The target was DNA polymerase III subunit delta from Parachlamydiaceae, or possibly one domain of it: MKYDNVKAFEKHLEGASPQHFADVYLIMGKESIDSKDATQLLLRYLLPNNRDLSLQTFDGNHVTADEILLELNSLSFLVPKKGVLIQQADKCKKGVQEALELYMAKPQRSVHLILIASSLTKTSNFYKKIEKVGVVLELAELKPWEKEKHAVEWVNKQAAAARKVMAYPVCQLLVKYSGADQNSLAKEFEKLLCFIGEKKDVTQQDIEAICTNSHSQTIWQLGEAIFRFDASSALSTCMNLLDEGQALLPLLRQIRNQLQTGYQISTILAQEDGKISEITDEYPYMKGQILDRNIQQAKHYGVQNYKLGLIAVDEAEMQAKNSQIDDNLIAELLMIKLSTRRSN

The starting design was a 91-residue minibinder: MSLPELIDIDKKRAYELYKKNKKESREILIDFLSGLGQLRYGSGEEALRNAKRYFKKAEKELEKVKSKLSPKDAEQFESLIKYYYDNYVKN

Predicted complex (target, then binder):
Amino acid sequence: MKYDNVKAFEKHLEGASPQHFADVYLIMGKESIDSKDATQLLLRYLLPNNRDLSLQTFDGNHVTADEILLELNSLSFLVPKKGVLIQQADKCKKGVQEALELYMAKPQRSVHLILIASSLTKTSNFYKKIEKVGVVLELAELKPWEKEKHAVEWVNKQAAAARKVMAYPVCQLLVKYSGADQNSLAKEFEKLLCFIGEKKDVTQQDIEAICTNSHSQTIWQLGEAIFRFDASSALSTCMNLLDEGQALLPLLRQIRNQLQTGYQISTILAQEDGKISEITDEYPYMKGQILDRNIQQAKHYGVQNYKLGLIAVDEAEMQAKNSQIDDNLIAELLMIKLSTRRSN
Amino acid sequence: MSLPELIDIDKKRAYELYKKNKKESREILIDFLSGLGQLRYGSGEEALRNAKRYFKKAEKELEKVKSKLSPKDAEQFESLIKYYYDNYVKN
Repeated sequence: MKYDNVKAFEKHLEGASPQHFADVYLIMGKESIDSKDATQLLLRYLLPNNRDLSLQTFDGNHVTADEILLELNSLSFLVPKKGVLIQQADKCKKGVQEALELYMAKPQRSVHLILIASSLTKTSNFYKKIEKVGVVLELAELKPWEKEKHAVEWVNKQAAAARKVMAYPVCQLLVKYSGADQNSLAKEFEKLLCFIGEKKDVTQQDIEAICTNSHSQTIWQLGEAIFRFDASSALSTCMNLLDEGQALLPLLRQIRNQLQTGYQISTILAQEDGKISEITDEYPYMKGQILDRNIQQAKHYGVQNYKLGLIAVDEAEMQAKNSQIDDNLIAELLMIKLSTRRSN
Repeated sequence: MSLPELIDIDKKRAYELYKKNKKESREILIDFLSGLGQLRYGSGEEALRNAKRYFKKAEKELEKVKSKLSPKDAEQFESLIKYYYDNYVKN
């Protein structure tokens, strides 16, 4: 079975639930965010319970045939259904692909093999085997000239929604630096809004500052690590910033800004009668993928962790102003606080 | 001395060892502090599993660079990691 949109794919999953799911799924798409969203949808249907115990993920660039086959052929009475997810399956070595072809001739019924690829040659034995025995979701890609035009129009609409004045050449410049990939462009647009703050007129210099300034990109990545509770990545990223000369107080201000946005969204989401319109009223630019990403992040980090994080940032600021503690140590210990999941 | 107070002291000890051995011990510090963070700020079985994972990573990173550290500094890193592993997460 082959599907070309997520809506049709979800309808298929609804009809296959709970006893008629396929043994093999392939999700193809050039846009990593789109593939990731489709994968999460699929996993919600296939493995609705504790995925930490029932899902094994491999990187196609680094996996061996022995590792995959061992996992695919293992059985467990503790975990009656499991998933084996191979990211970048198009990057698997030929021997790995051939081993998977043999496995797919007689797959284990207790195991779901899930393959993520940006592209596979449709005449290859690997693709043909997947298509024959499994379900394929192939996400559509716009033609190159359609992508650029659509991207520039998208930026113009988002700027207007954010109440920013952004001339057409400035919109084009953002697309030039960010590319026409809508997931990447949405991230860069959000970084731009955070960078310019209350300023209404967006200039070419603003675009150049966020798109060519490695510090701005690294601080954004630091926030992403914090809000996914990835302490080691948060600390590593923070140490890199400090080694490059990042001053503590400006860093705290930027992290506070990200915490404040997430806190407001998370409090709206926690209310029984909270509406998405309350989020978009406060942040009119949050539509589509920007809105979805912010909602998912706010749900994941949670209102309690935002509240504690804002307190921790204020404490770190007080330490920086009123103590002899090394600024680097203050920052590094703060990153551990912010990126550790707390239950109270 | 309470666990939070002990952790706050041992964070500083680990940081001072790191400062003497910046190139070799960066990953050891990252993993050890991440584990201490789980014990200090996390709760429940998830925090203990995460701390155990981080301390095992710290031990692994220490073994990679042990020959490049003075015997004294290597022993101090090992003692810090082993103390928290054995007393809080071994089981």

The site lay across two helical stretches of the target and their adjoining loops. Its hydrophobic residues included L235, M239, L329, L333 and I336, with polar and charged ones such as S236, N240, D243, D326, K337 and R342 alongside. The binder met this surface mainly through K11, Y15 and Y18 on helix 1 and R26, I30, L33 and Y41 on helix 2.

Every structure and every effect on binding described here was computed, not measured. Each mutant was made from, and compared with, the best design so far, called the template.

For the Y41D mutant, the interface with the target was predicted to bind far worse. In the template, Y41 on helix 2 rested against the target's I336, K337, T340 and R342, where a helix gives way to a loop. The mutant could not be placed reliably. Aspartate might seem a good partner for lysine and arginine, but the result suggested that a broad ring covering their aliphatic stems mattered more than an opposite charge. The template kept Y41.

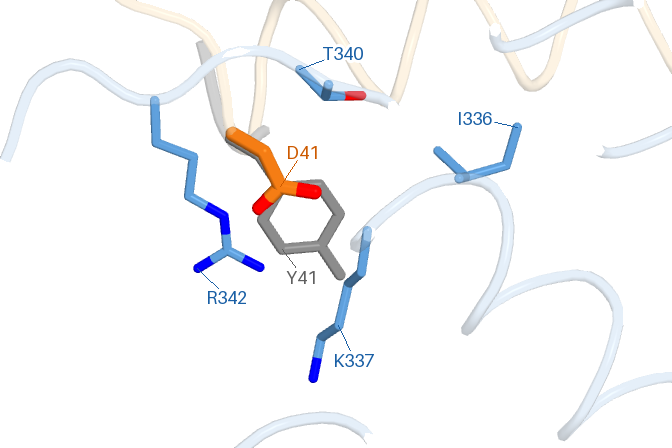
Y41D is laid onto the template's pose near target I336, K337, T340 and R342, with the old side chain gray, the new one orange and the target's residues blue. The close-ups each come from a single predicted structure, whose polar contacts are dashed; the discussion ignores those that don't recur across predictions.

The I30L mutant lost a great deal of predicted affinity. I30, on helix 2, had nestled among the target's S232, L235, S236 and M239, and with leucine no dependable binding arrangement emerged. The two side chains are alike in size and hydrophobicity but branch at different carbons, so this spot probably required a particular shape. The edit was dropped.

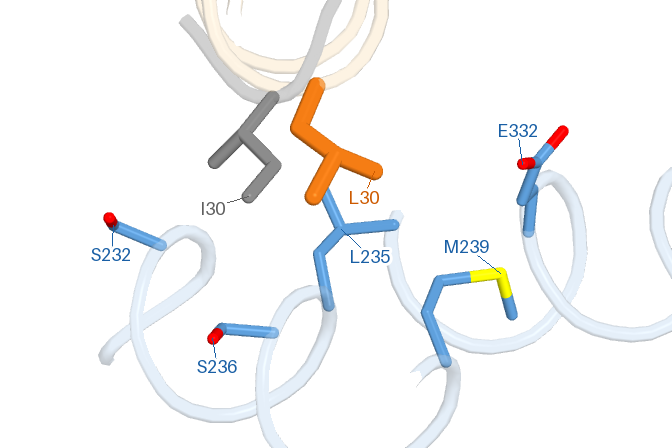
I30L is shown with target S232, L235, S236, M239 and E332.

I30H made the computed binding far weaker. The binder's position became uncertain, leaving no new contacts to examine. A flat, polar imidazole was presumably a poor substitute for isoleucine against the target's L235 and M239, which offer its nitrogens little hydrogen bonding. The template was unchanged.

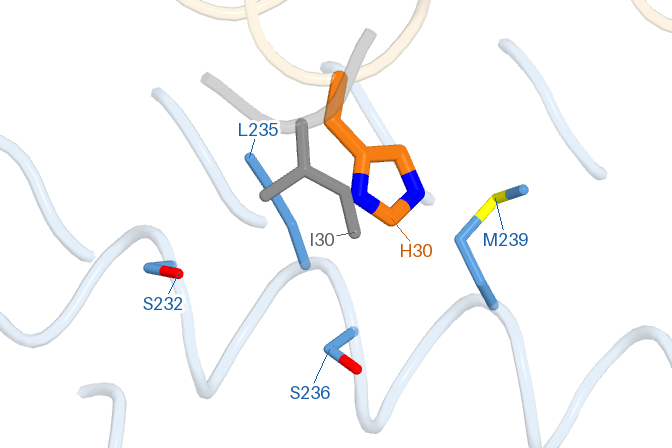
I30H is shown with target S232, L235, S236 and M239.

Edited by I30T, the binder was expected to bind the target far less strongly, and it had no trustworthy placement. Threonine retains isoleucine's beta branch but is shorter and carries a hydroxyl. Taken together, the edits at this position suggested that neither branching nor hydrophobicity was enough alone, and that the patch around the target's L235 and M239 needed both. I30 stayed.

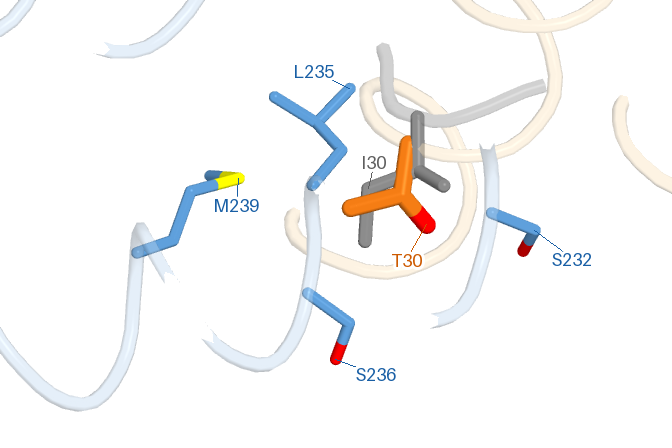
I30T is shown with target S232, L235, S236 and M239.

For the Y15V mutant, the modelled interface bound far worse. Y15 had reached from helix 1 to hydrogen-bond with the target's loop residue D326 while lying against its L329. Valine has neither that reach nor a hydroxyl. Both interactions were probably lost, although the mutant complex was too uncertain to confirm it, and the tyrosine was retained.

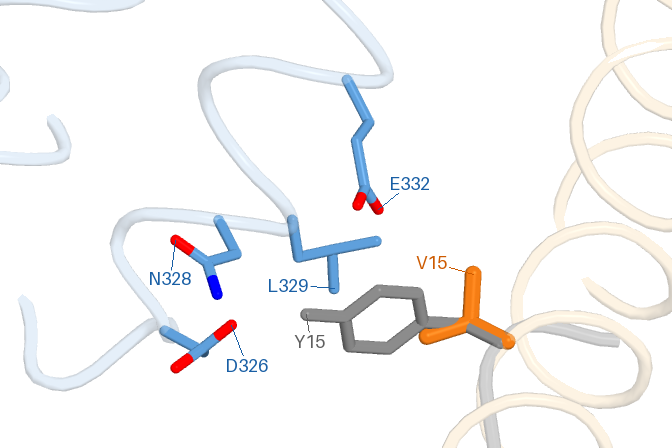
Y15V is shown with target D326, N328, L329 and E332.

The E46W mutant suffered a large loss of predicted affinity. E46, on helix 3, had only grazed the target's R341, and the mutant settled into no credible pose. So slight a contact did not explain the result. Tryptophan may have crowded the target's loop, removed a useful charge or disturbed the binder itself. The edit was discarded.

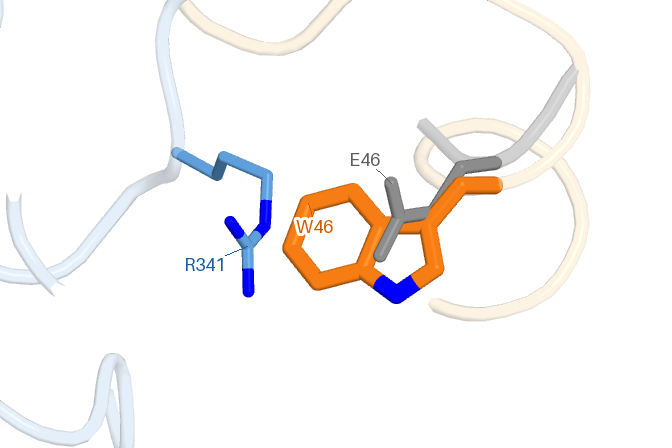
E46W is shown with target R341.

S34T made the predicted binding stronger. On helix 2, serine and threonine alike only brushed the target's A231, S232 and I336, so the contacts gave no clear reason. The extra methyl group may have filled a little space or steadied the local packing while preserving the hydroxyl. This mutant became the template.

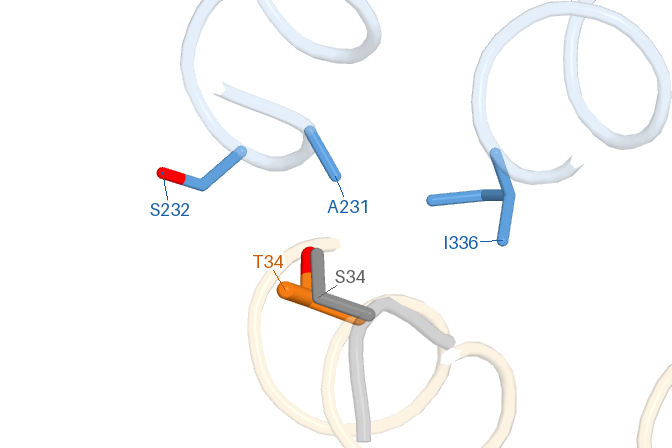
S34T is shown with target A231, S232 and I336.

With K11L, the binder was expected to bind the target far more strongly. Both residues leaned from helix 1 onto the target's L333, but lysine brought a charged tip toward that hydrophobic side chain, whereas leucine offered only hydrocarbon. The closer chemical match was a likely source of the gain. The binder's Y15 also picked up a contact with the target's N328. L11 joined T34 in the template.

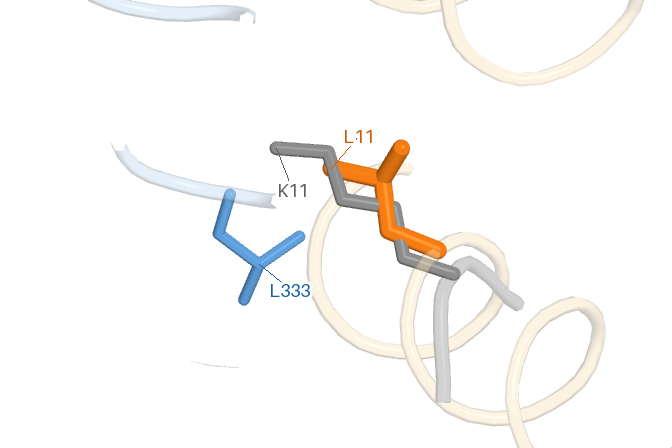
K11L is shown with target L333.

For the Y41R mutant, the interface was computed to bind far worse. Tyrosine's packing against the target's I336, K337, T340 and R342 gave way to a complex with no reliable geometry. Repulsion from K337 and R342 may have contributed, but negatively charged aspartate had also fared badly here. Loss of the neutral aromatic ring was the simpler explanation for both, and Y41 remained.

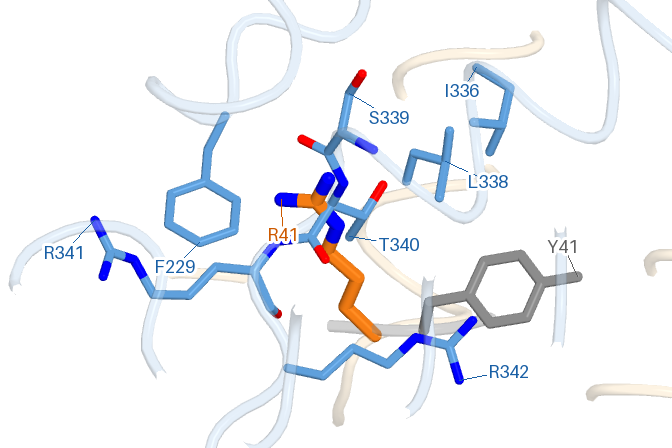
Y41R is laid onto the template's pose, with target residues including I336, T340, R341 and R342.

The mutant carrying Y18E and L33A lost predicted affinity. On helix 1, Y18 had covered the target's M239, whereas glutamate found no lasting partner. On helix 2, L33 had pressed against the target's L235 and I336, which alanine scarcely reached. Elsewhere, the binder's L11 gained contact with target I336, but its Y15 stopped packing against target D326 and its R26 lost the hydrogen bonds to target S236. Thinner hydrophobic cover probably let the interface shift, though the cost could not be assigned to either edit alone. Neither was kept.

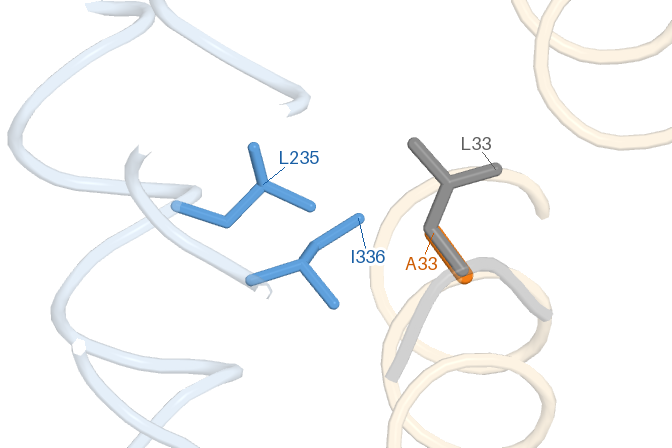
L33A is shown with target L235 and I336.

R26E made the modelled binding far weaker. From helix 2, R26 had hydrogen-bonded to the target's N240 and to both the backbone and side chain of its S236, while lying along its M239. The mutant could not be positioned with any certainty. Glutamate is shorter and cannot replace arginine as a hydrogen-bond donor, and its charge may have been repelled by the target's nearby D243. The template kept R26.

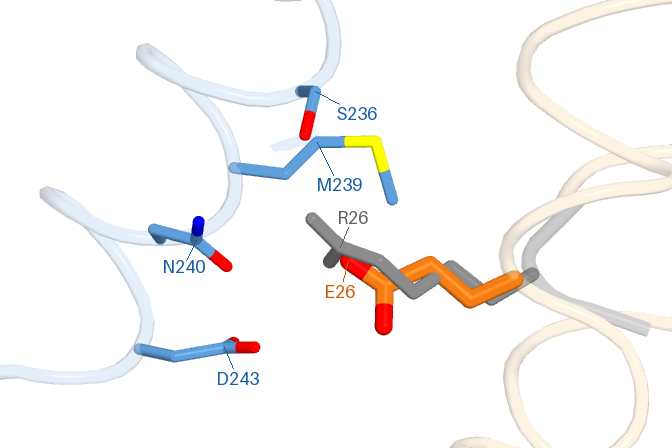
R26E is shown with target S236, M239, N240 and D243.

Edited by L11M and L29Y together, the binder was predicted to bind the target more strongly. Methionine preserved leucine's contact with the target's L333. On helix 2, L29 had only skimmed the target's M239 and E332, whereas tyrosine packed against both and hydrogen-bonded to E332. A salt bridge also appeared between the binder's K22 and the target's D243. Tyrosine's ring and hydroxyl plausibly suited this partly hydrophobic, partly acidic patch, but neither edit was tested alone. Both entered the template.

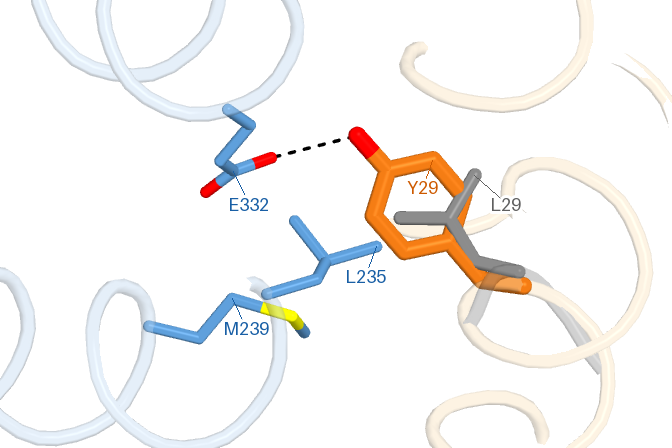
L29Y is shown with target L235, M239 and E332.

For the Y54F mutant, the modelled interface bound about as well as before. With or without its hydroxyl, this ring on helix 3 made only glancing contact with the target's S232. The hydroxyl therefore seemed to contribute little, and the template was left as it was.

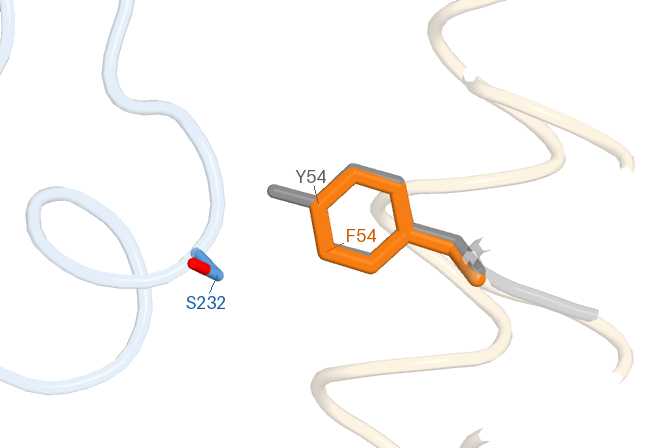
Y54F is shown with target S232.

The G37Y mutant lost much of its computed affinity. G37 on helix 2 had sat just within reach of the target's I336 and T340, and tyrosine made firm contact with both, as well as with K337. However, the binder's Y41 lost its hold on I336 and T340, and its L33 traded target L235 for L333. The new ring, one helical turn from each of these neighbours, apparently gained its contacts by displacing theirs. Glycine was retained.

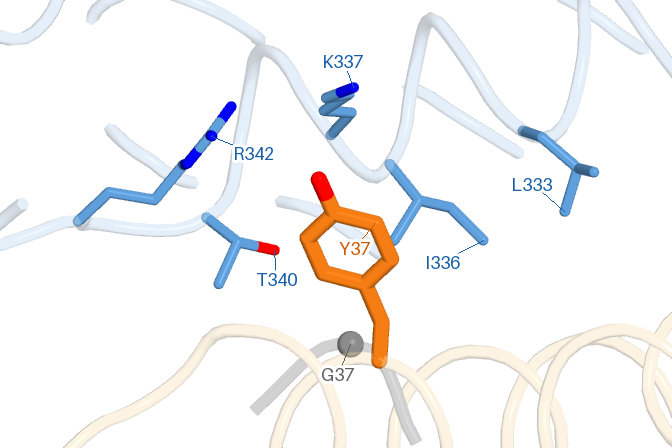
G37Y is shown with target L333, I336, K337, T340 and R342.

M11F and Y29H together made little difference to predicted binding. Phenylalanine took over methionine's contact with the target's L333. Histidine kept the packing against target M239 and the hydrogen bond to target E332, although it no longer packed against that glutamate. Both positions seemed to tolerate a substitute that did a similar job, unless a gain at one masked a loss at the other. The pair was not carried forward.

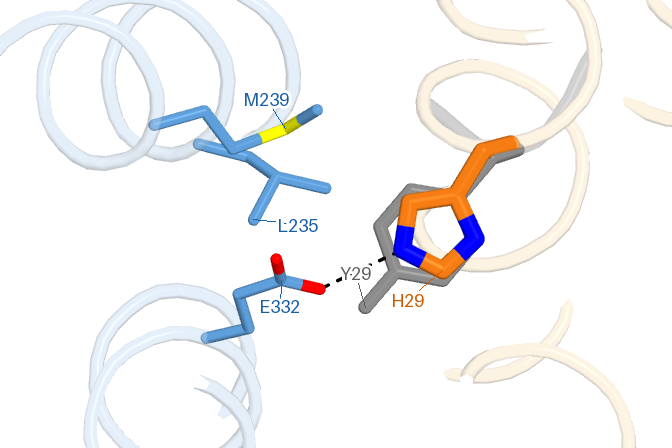
Y29H is shown with target L235, M239 and E332.

The best design overall differed from the start by K11M, L29Y and S34T, and was predicted to bind far better, with a confidently modelled interface: MSLPELIDIDMKRAYELYKKNKKESREIYIDFLTGLGQLRYGSGEEALRNAKRYFKKAEKELEKVKSKLSPKDAEQFESLIKYYYDNYVKN

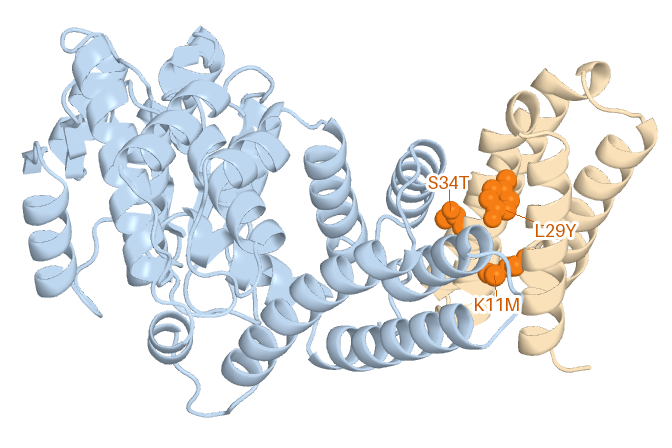
The whole final complex is shown with the target pale blue, the binder pale orange and the side chains from K11M, L29Y and S34T as orange spheres.

Against this target, the predictions favored closely fitted hydrophobic side chains bordered by specific polar partners. Helix 2 carried much of the interface. It was best served by isoleucine at 30 against target L235 and M239, tyrosine at 41 across target I336, K337, T340 and R342, and arginine at 26 donating hydrogen bonds to target S236 and N240. Threonine was preferred to serine at 34. Paired edits gave less direct support for leucine at 33, against target L235 and I336, and for a ring at 29 able to hydrogen-bond to target E332.

On helix 1, the predictions favored a hydrophobic residue over lysine at 11, facing target L333, where leucine, methionine and phenylalanine all appeared workable. They also favored tyrosine at 15 for target D326 and L329 and, less certainly, at 18 for target M239. The binder's K19 and K22 formed salt bridges with target D326 and D243 respectively, though neither lysine was varied. The changes to avoid, by these predictions, were reshaping I30, shrinking Y15, putting a charge at 41, reversing the charge at 26, stripping hydrophobic bulk from 18 and 33 together, and introducing a large ring at 37 or 46.